Single substitutions in a minibinder directed at a DUF4902 domain-containing protein

The target is a DUF4902 domain-containing protein from Betaproteobacteria.

Target sequence: MLHLELKENIEATFGAAHDVSVTLCRDAIEVSLPNGVALLVRIAERDEYAMHWRWGEAEMSIDTAPLHRGLGTYPNHLHTPDGRVLADPITEIGAQPWQNVRTLIERLLTQPLLGYESRFVYGTLEASQPQTSACANA

Starting minibinder, 94 residues: QSFAEEVERYLSRGEITPEVFRWLLRMFGGRRFIWLDRFFEMSPEEAAEFLEAVRSRNDEALEALVRAAQALRREDEEEARRALRELIEILRRQ

Backbone model:
């Protein structure tokens, strides 16, 4: 099962070393990073996926919805916290799912918003907001 | 539900096309709604028979979903958005 394999790979690579935890859902995985990023990964195929994450009140996502034909990475694209849609700087369509997920987690561990946030939350990180589990009510 | 939340996400962005809707069905529809993806491949005759069968089941979530698919197939964005909002409301109260 792809999501179970992703969970095992994340735990082996990041679990003890980076305090990263993973919850397996029926059709997704939830990844909690020590900096407060709550990441939801849902992969149906190598070219059909959605990766959504939240850091405080900021939200970002990468998905393969067939939109934004003008972007060089079409169909996969990035949604920024301020509502822009940009070329996907992280994932490659058709790559191994683990490759894409690992690359994203590595970046999020150091840059929760991939450098696109123009303002910082003063005085604190908003990492303490309760996560809404995609597995809730399952 | 996850499907209702993702539909709402794309609806709020103004990003519902037939292609996006079918992608949502494949990604988030699960066994409950994935079969509707085939509606977009049906001939007009097949679609008419399918719609009659759906109506006979008296399932309000399914009816709203089918109305949305019909509207998207006709490129009637206003009706599609209305049907999708109704679908979201139905799913959230189930």
């Amino acid at each position: 099962m792809l999501h179970l394999e992703l969970k095992e790979n994340i735990e082996a690579t990041f679990g003890a070393a980076h305090d990263v935890s993973v919850t397996l859902c029926r059709d997704a995985i939830e990844v909690s990073l020590p900096n407060g990023v709550a990441l939801l990964v849902r992969i149906a195929e190598r070219d059909e996926y959605a990766m959504h994450w939240r850091w405080g009140e900021a939200e970002m996502s990468i998905d393969t919805a067939p939109l934004h034909r003008g972007l060089g990475t079409y169909p996969n694209h990035l949604h920024t916290p301020d509502g822009r849609v940009l070329a996907d700087p992280i994932t490659e369509i058709g790559a191994q799912p683990w490759q894409n997920v690992r690359t994203l987690i590595e970046r999020l561990l150091t840059q929760p918003l991939l450098g696109y946030e123009s303002r910082f939350v003063y005085g604190t990180l908003e990492a303490s907001q309760p996560q809404t589990s995609a597995c809730a009510n399952a | 539900q996850s499907f209702a939340e993702e539909v709402e996400r794309y609806l709020s962005r103004g990003e519902i096309t037939p292609e996006v809707f079918r992608w949502l069905l494949r990604m988030f529809g699960g066994r409950r709604f994935i079969w509707l993806d085939r509606f977009f491949e049906m001939s007009p005759e097949e679609a008419a028979e399918f719609l009659e069968a759906v109506r006979s089941r008296n399932d309000e979530a399914l009816e709203a979903l089918v109305r949305a698919a019909q509207a998207l197939r006709r490129e009637d964005e206003e009706e599609a958005r209305r049907a999708l909002r109704e679908l979201i409301e139905i799913l959230r109260r189930q």

All structures and binding outcomes described here are computed predictions, not measurements.

The first candidate carries R13L, in the binder's first helix, and predicted affinity decreases relative to the starting design. R13 lies against target H79 and forms a hydrogen bond with it. Leucine has no polar group to supply that bond, which may explain the loss, but the variant cannot be placed reliably on the target, so its own contacts are unknown.

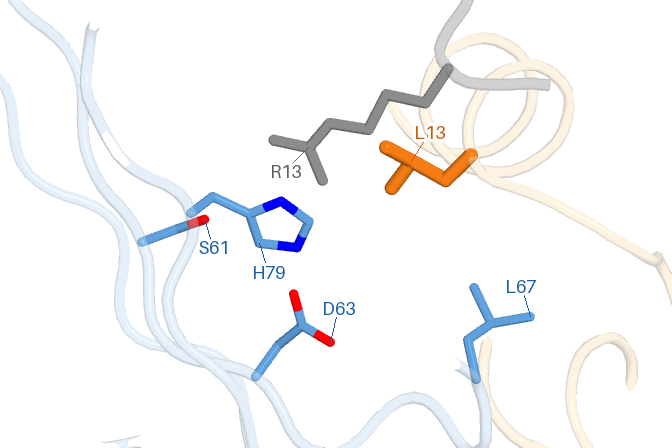
R13L is shown with the old side chain in gray, the new one in orange, and target S61, D63, L67 and H79 in blue. Throughout, dashed lines are the polar contacts of just the one model drawn; the description keeps to bonds found in a majority of the models.

Y10E, in the same helix, also lowers predicted affinity. The tyrosine forms a hydrogen bond with target D63 and rests against A65 and L67 in the adjoining target loop. No dependable complex emerges with glutamate, which would plausibly cover those nonpolar residues poorly and bring a negative charge close to the aspartate.

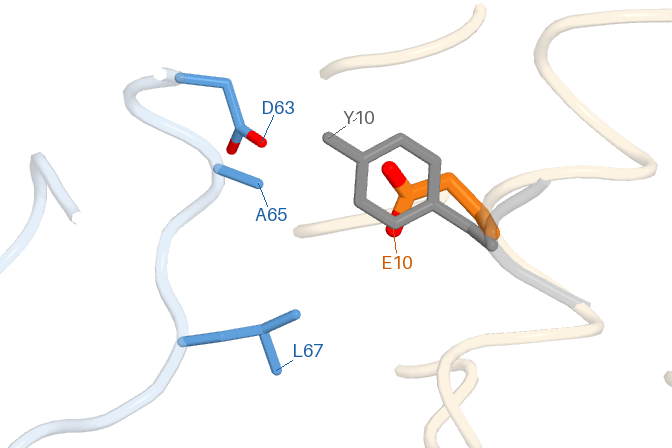
Y10E is shown with target D63, A65 and L67, with the variant laid onto the earlier design's pose.

With F28M, in the binder's second helix, predicted affinity decreases. F28 lies against R42 on a target strand, and the methionine variant has no well-defined position on the target. An aromatic ring can interact favorably with the flat, charged end of an arginine, and a flexible thioether may be a poor replacement.

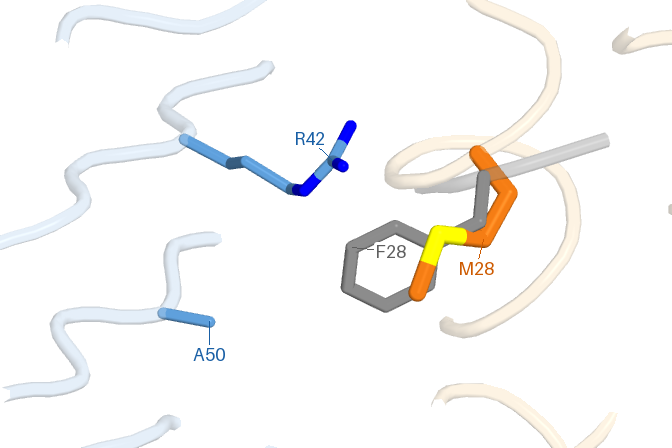
F28M is shown with target R42 and A50.

The next candidate, F28L, likewise falls below the starting design in predicted affinity. Leucine keeps the position hydrophobic but removes the ring that meets target R42, and the binding mode becomes uncertain. Hydrophobicity alone appears to be insufficient here.

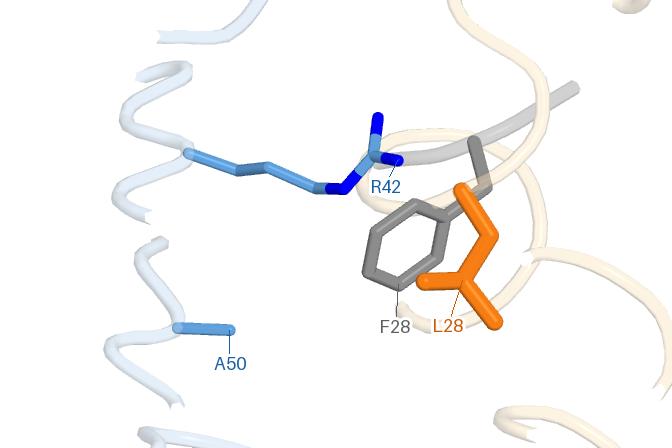
F28L appears beside target R42 and A50.

Shortening the same side chain with F28A decreases predicted affinity. A methyl group probably cannot reach across to target R42 as phenylalanine does, although the modelled complex is too uncertain to confirm a gap.

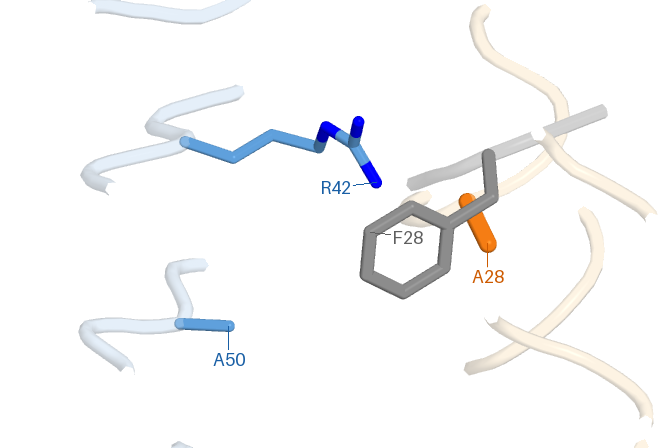
Target R42 and A50 are drawn around F28A.

R26N changes another residue of the second helix, and predicted affinity goes down. Binder R26 lies alongside target E48 and forms a salt bridge with it. Asparagine is shorter and neutral, so loss of the charge pairing is a reasonable explanation, though the variant yields no trustworthy arrangement to inspect.

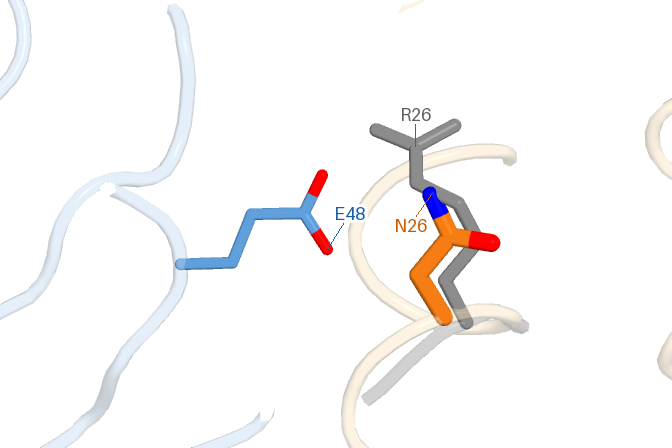
Binder substitution R26N is shown with target E48.

W23N, also in the second helix, leaves predicted affinity essentially unchanged. W23 contacts target A50, D63, T64, A65 and P66 and forms a hydrogen bond with T64, whereas N23 makes no persistent contact with the target. The loss of these contacts does not explain an even result. The binder adopts a different pose, however, so the comparison is between two binding modes and does not show that asparagine can do the work of tryptophan. The substitution is not kept.

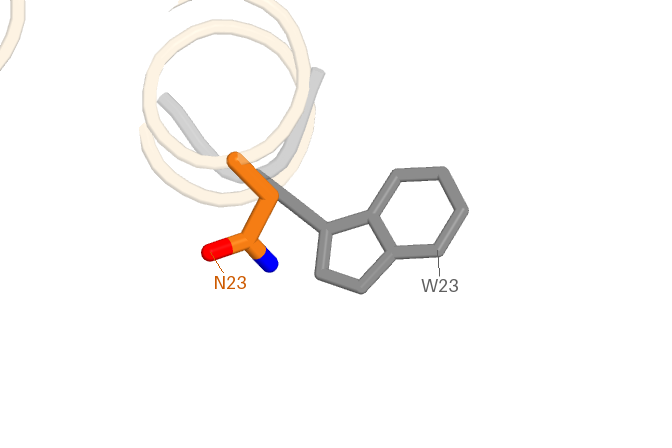
W23N is shown with the old binder laid onto the new pose, where no target residue is close enough to be drawn.

Back in the first helix, R13S brings a decrease in predicted affinity. Serine can form hydrogen bonds, but it is probably too short to reproduce the contact between R13 and target H79, and the binder's placement is again unresolved. Together with the leucine result, this suggests that the starting pose benefits from a side chain that is both long and polar at this position.

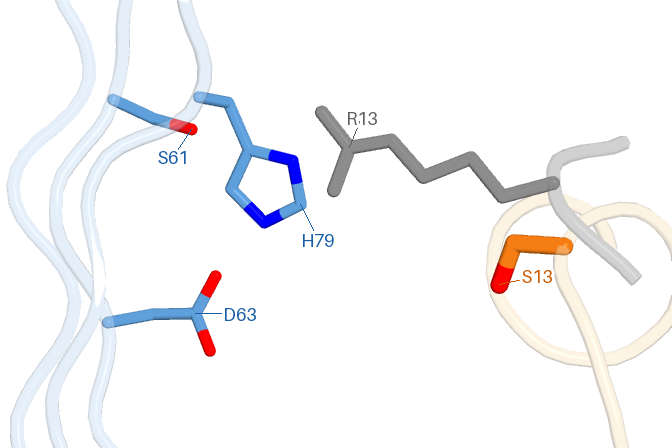
R13S is shown with target S61, D63 and H79.

Predicted affinity decreases when the candidate is F28G. Glycine leaves no side chain to meet target R42 and also tends to destabilize helices. Either effect could contribute, and without a reliable structure of the complex they cannot be separated.

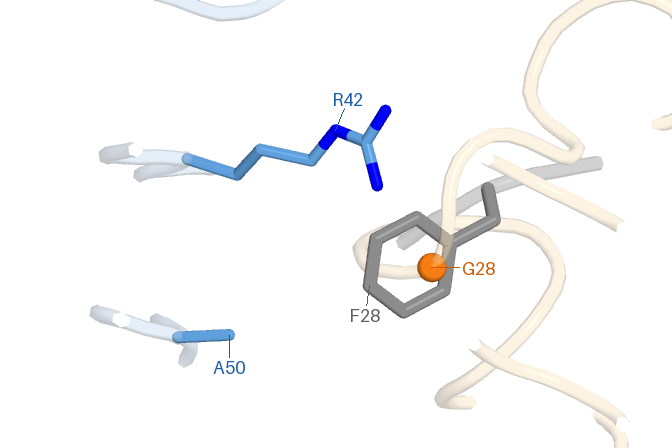
The site of F28G is drawn with target R42 and A50.

F28R places a charged residue at the same position and reduces predicted affinity. The ring beside target R42 gives way to another arginine, which would be expected to repel it. This remains an inference, because the variant settles into no clear pose.

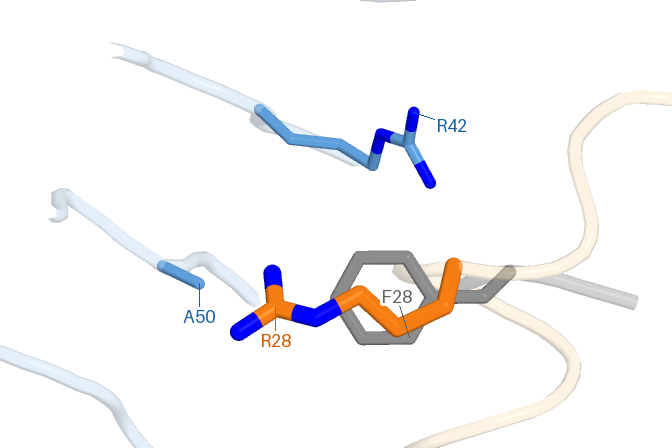
F28R is shown alongside target R42 and A50.

For F28I, predicted affinity is again lower, and the starting design remains the best design so far. Isoleucine is bulky and nonpolar but has no flat face to offer target R42, and its contacts cannot be assigned with confidence. The result agrees with those for methionine and leucine in pointing to the ring itself as the useful feature.

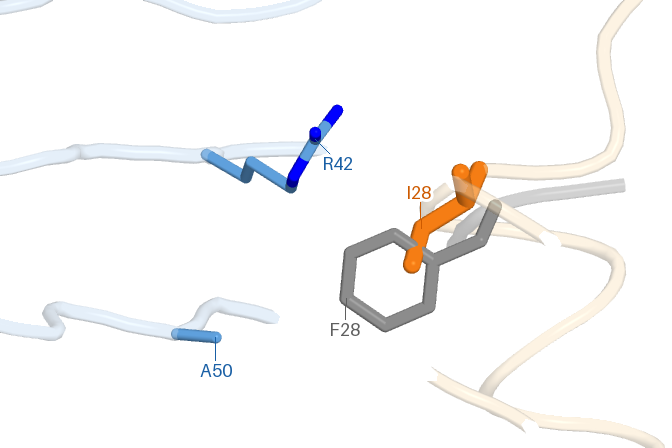
F28I appears with target R42 and A50.

I34P, in a binder loop beyond the second helix, produces a large increase in predicted affinity. Neither isoleucine nor proline makes lasting contact with the target. Elsewhere, binder R13 gains a salt bridge with target D63, while binder Y10 and E15 lose their contacts with target L67. These mixed changes do not readily account for so large a gain. Proline restricts the backbone and may hold the loop in a shape that supports the binding helices, but that is conjecture. This candidate becomes the best design so far, and I34P is carried forward.

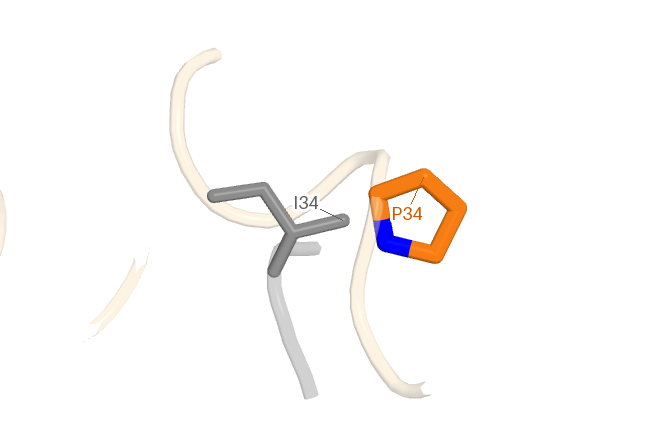
I34P is shown with no target residue near enough to be drawn.

Adding F28Y to that design increases predicted affinity. Tyrosine lies against target R42 as phenylalanine does, preserving the aromatic ring that every earlier replacement at this position removes. The pose shifts, and binder Y10 and E15 regain contact with target L67. In exchange, Y10 loses its hydrogen bond to target D63, and binder R13 loses both its salt bridge to D63 and its hydrogen bond to target H79. No hydrogen bond from the new hydroxyl to the target is seen, so the benefit may come from the adjusted fit as a whole. The best design so far is now I34P/F28Y.

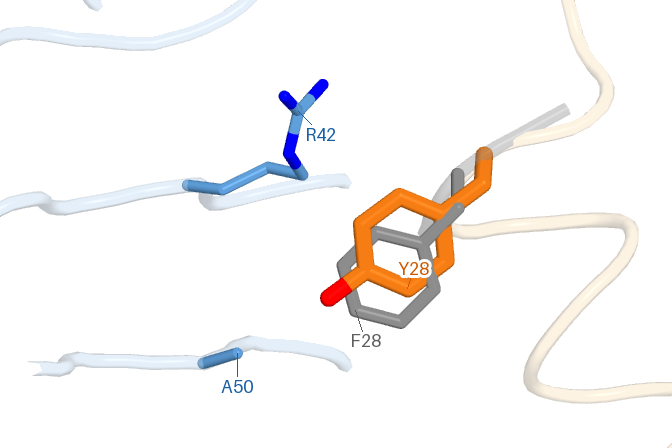
F28Y is shown with target R42 and A50.

W35G, next to the new proline in the binder loop, raises predicted affinity further. Neither the tryptophan nor the glycine engages the target consistently, so the contacts do not explain the improvement. Removing a bulky side chain, or allowing backbone angles that glycine adopts easily, might help the loop accommodate P34. The substitution is retained, making I34P/F28Y/W35G the best design so far.

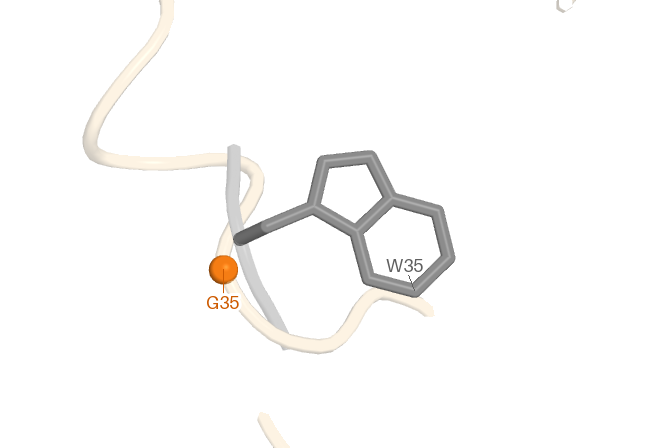
W35G is shown without target residues, as none lies close enough to be drawn.

On this background, W23R causes a large decrease in predicted affinity. The tryptophan lies along target D63, T64, A65 and P66 and is hydrogen bonded to T64, while the arginine variant has no credible docked position. The broad indole ring probably suits this stretch of the target better than a flexible, charged chain does. The neutral outcome of W23N is compatible with this reading, since it comes from a different pose and a comparison with a design of much lower predicted affinity. W23 is kept.

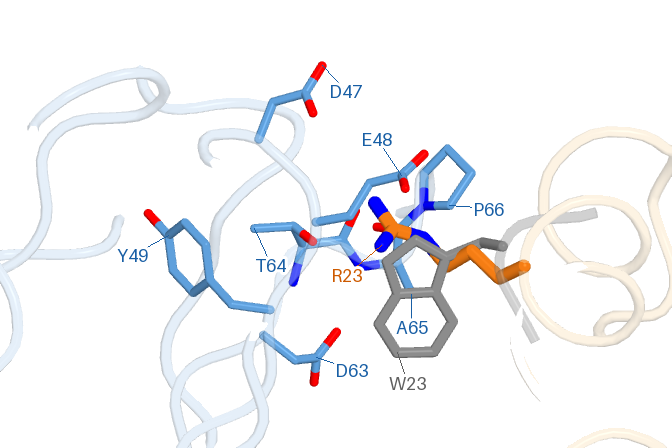
W23R is shown with target D47, E48, Y49 and D63 to P66, with the variant laid onto the earlier design's pose.

With Y28D, predicted affinity decreases sharply from that of the best design so far. Tyrosine rests against target R42, whereas aspartate only grazes target D27. As the pose shifts, binder R9 meets target H52, and binder Y10 contacts and hydrogen bonds to target D63. However, binder Y10 and E15 leave target L67, and binder M27 leaves target A50. A negative charge might seem a natural partner for R42, yet no salt bridge with it appears, which again suggests that this site favors an aromatic face. The substitution is not carried forward.

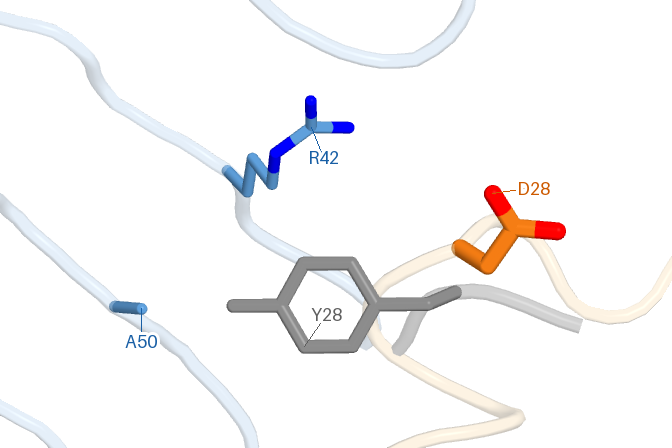
Y28D is drawn with target R42 and A50.

The best design overall is I34P/F28Y/W35G, which has a confidently modelled interface and a far higher predicted affinity than the starting design.

Its sequence is: QSFAEEVERYLSRGEITPEVFRWLLRMYGGRRFPGLDRFFEMSPEEAAEFLEAVRSRNDEALEALVRAAQALRREDEEEARRALRELIEILRRQ

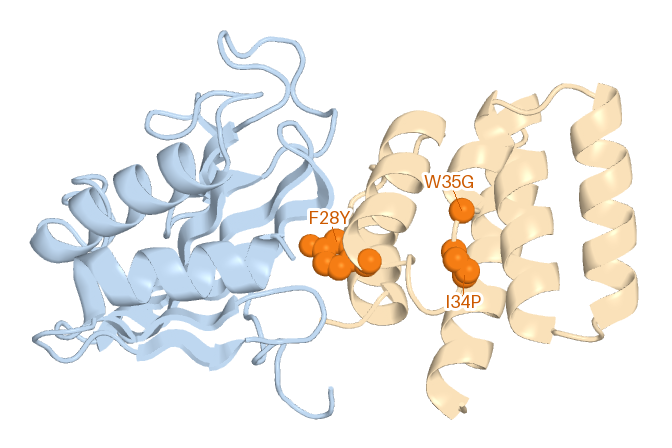
The whole final complex is shown with the target in pale blue, the binder in pale orange, and the side chains that differ from the start as orange spheres.

The predictions favor a binder that covers both the target's strand surface around R42, E48 and A50 and its loop from T64 to L67. The binder's second helix carries most of this interface. Position 28 favors an aromatic ring against target R42, with tyrosine preferred to phenylalanine, and the aliphatic, small and charged replacements tried all lower predicted affinity. In the final pose, position 23 favors tryptophan along target D63 to P66, and arginine at binder position 26 pairs with target E45 and E48. Binder M27 contacts target R42 and E48 to A50, and binder E15, E19 and V20 together cover target P66 and L67, although none of these binder positions is tested by substitution.

In the first helix, the predictions favor tyrosine over glutamate at position 10, beside target A65 and L67. They also favor arginine over leucine or serine at position 13, though that evidence comes only from the starting design, and its polar contacts do not persist in the final one. Away from the target, they favor proline at binder position 34 and, with it, glycine at 35. The changes they argue against most consistently are removing the ring at position 28 and putting a charged side chain in place of an aromatic one at the interface.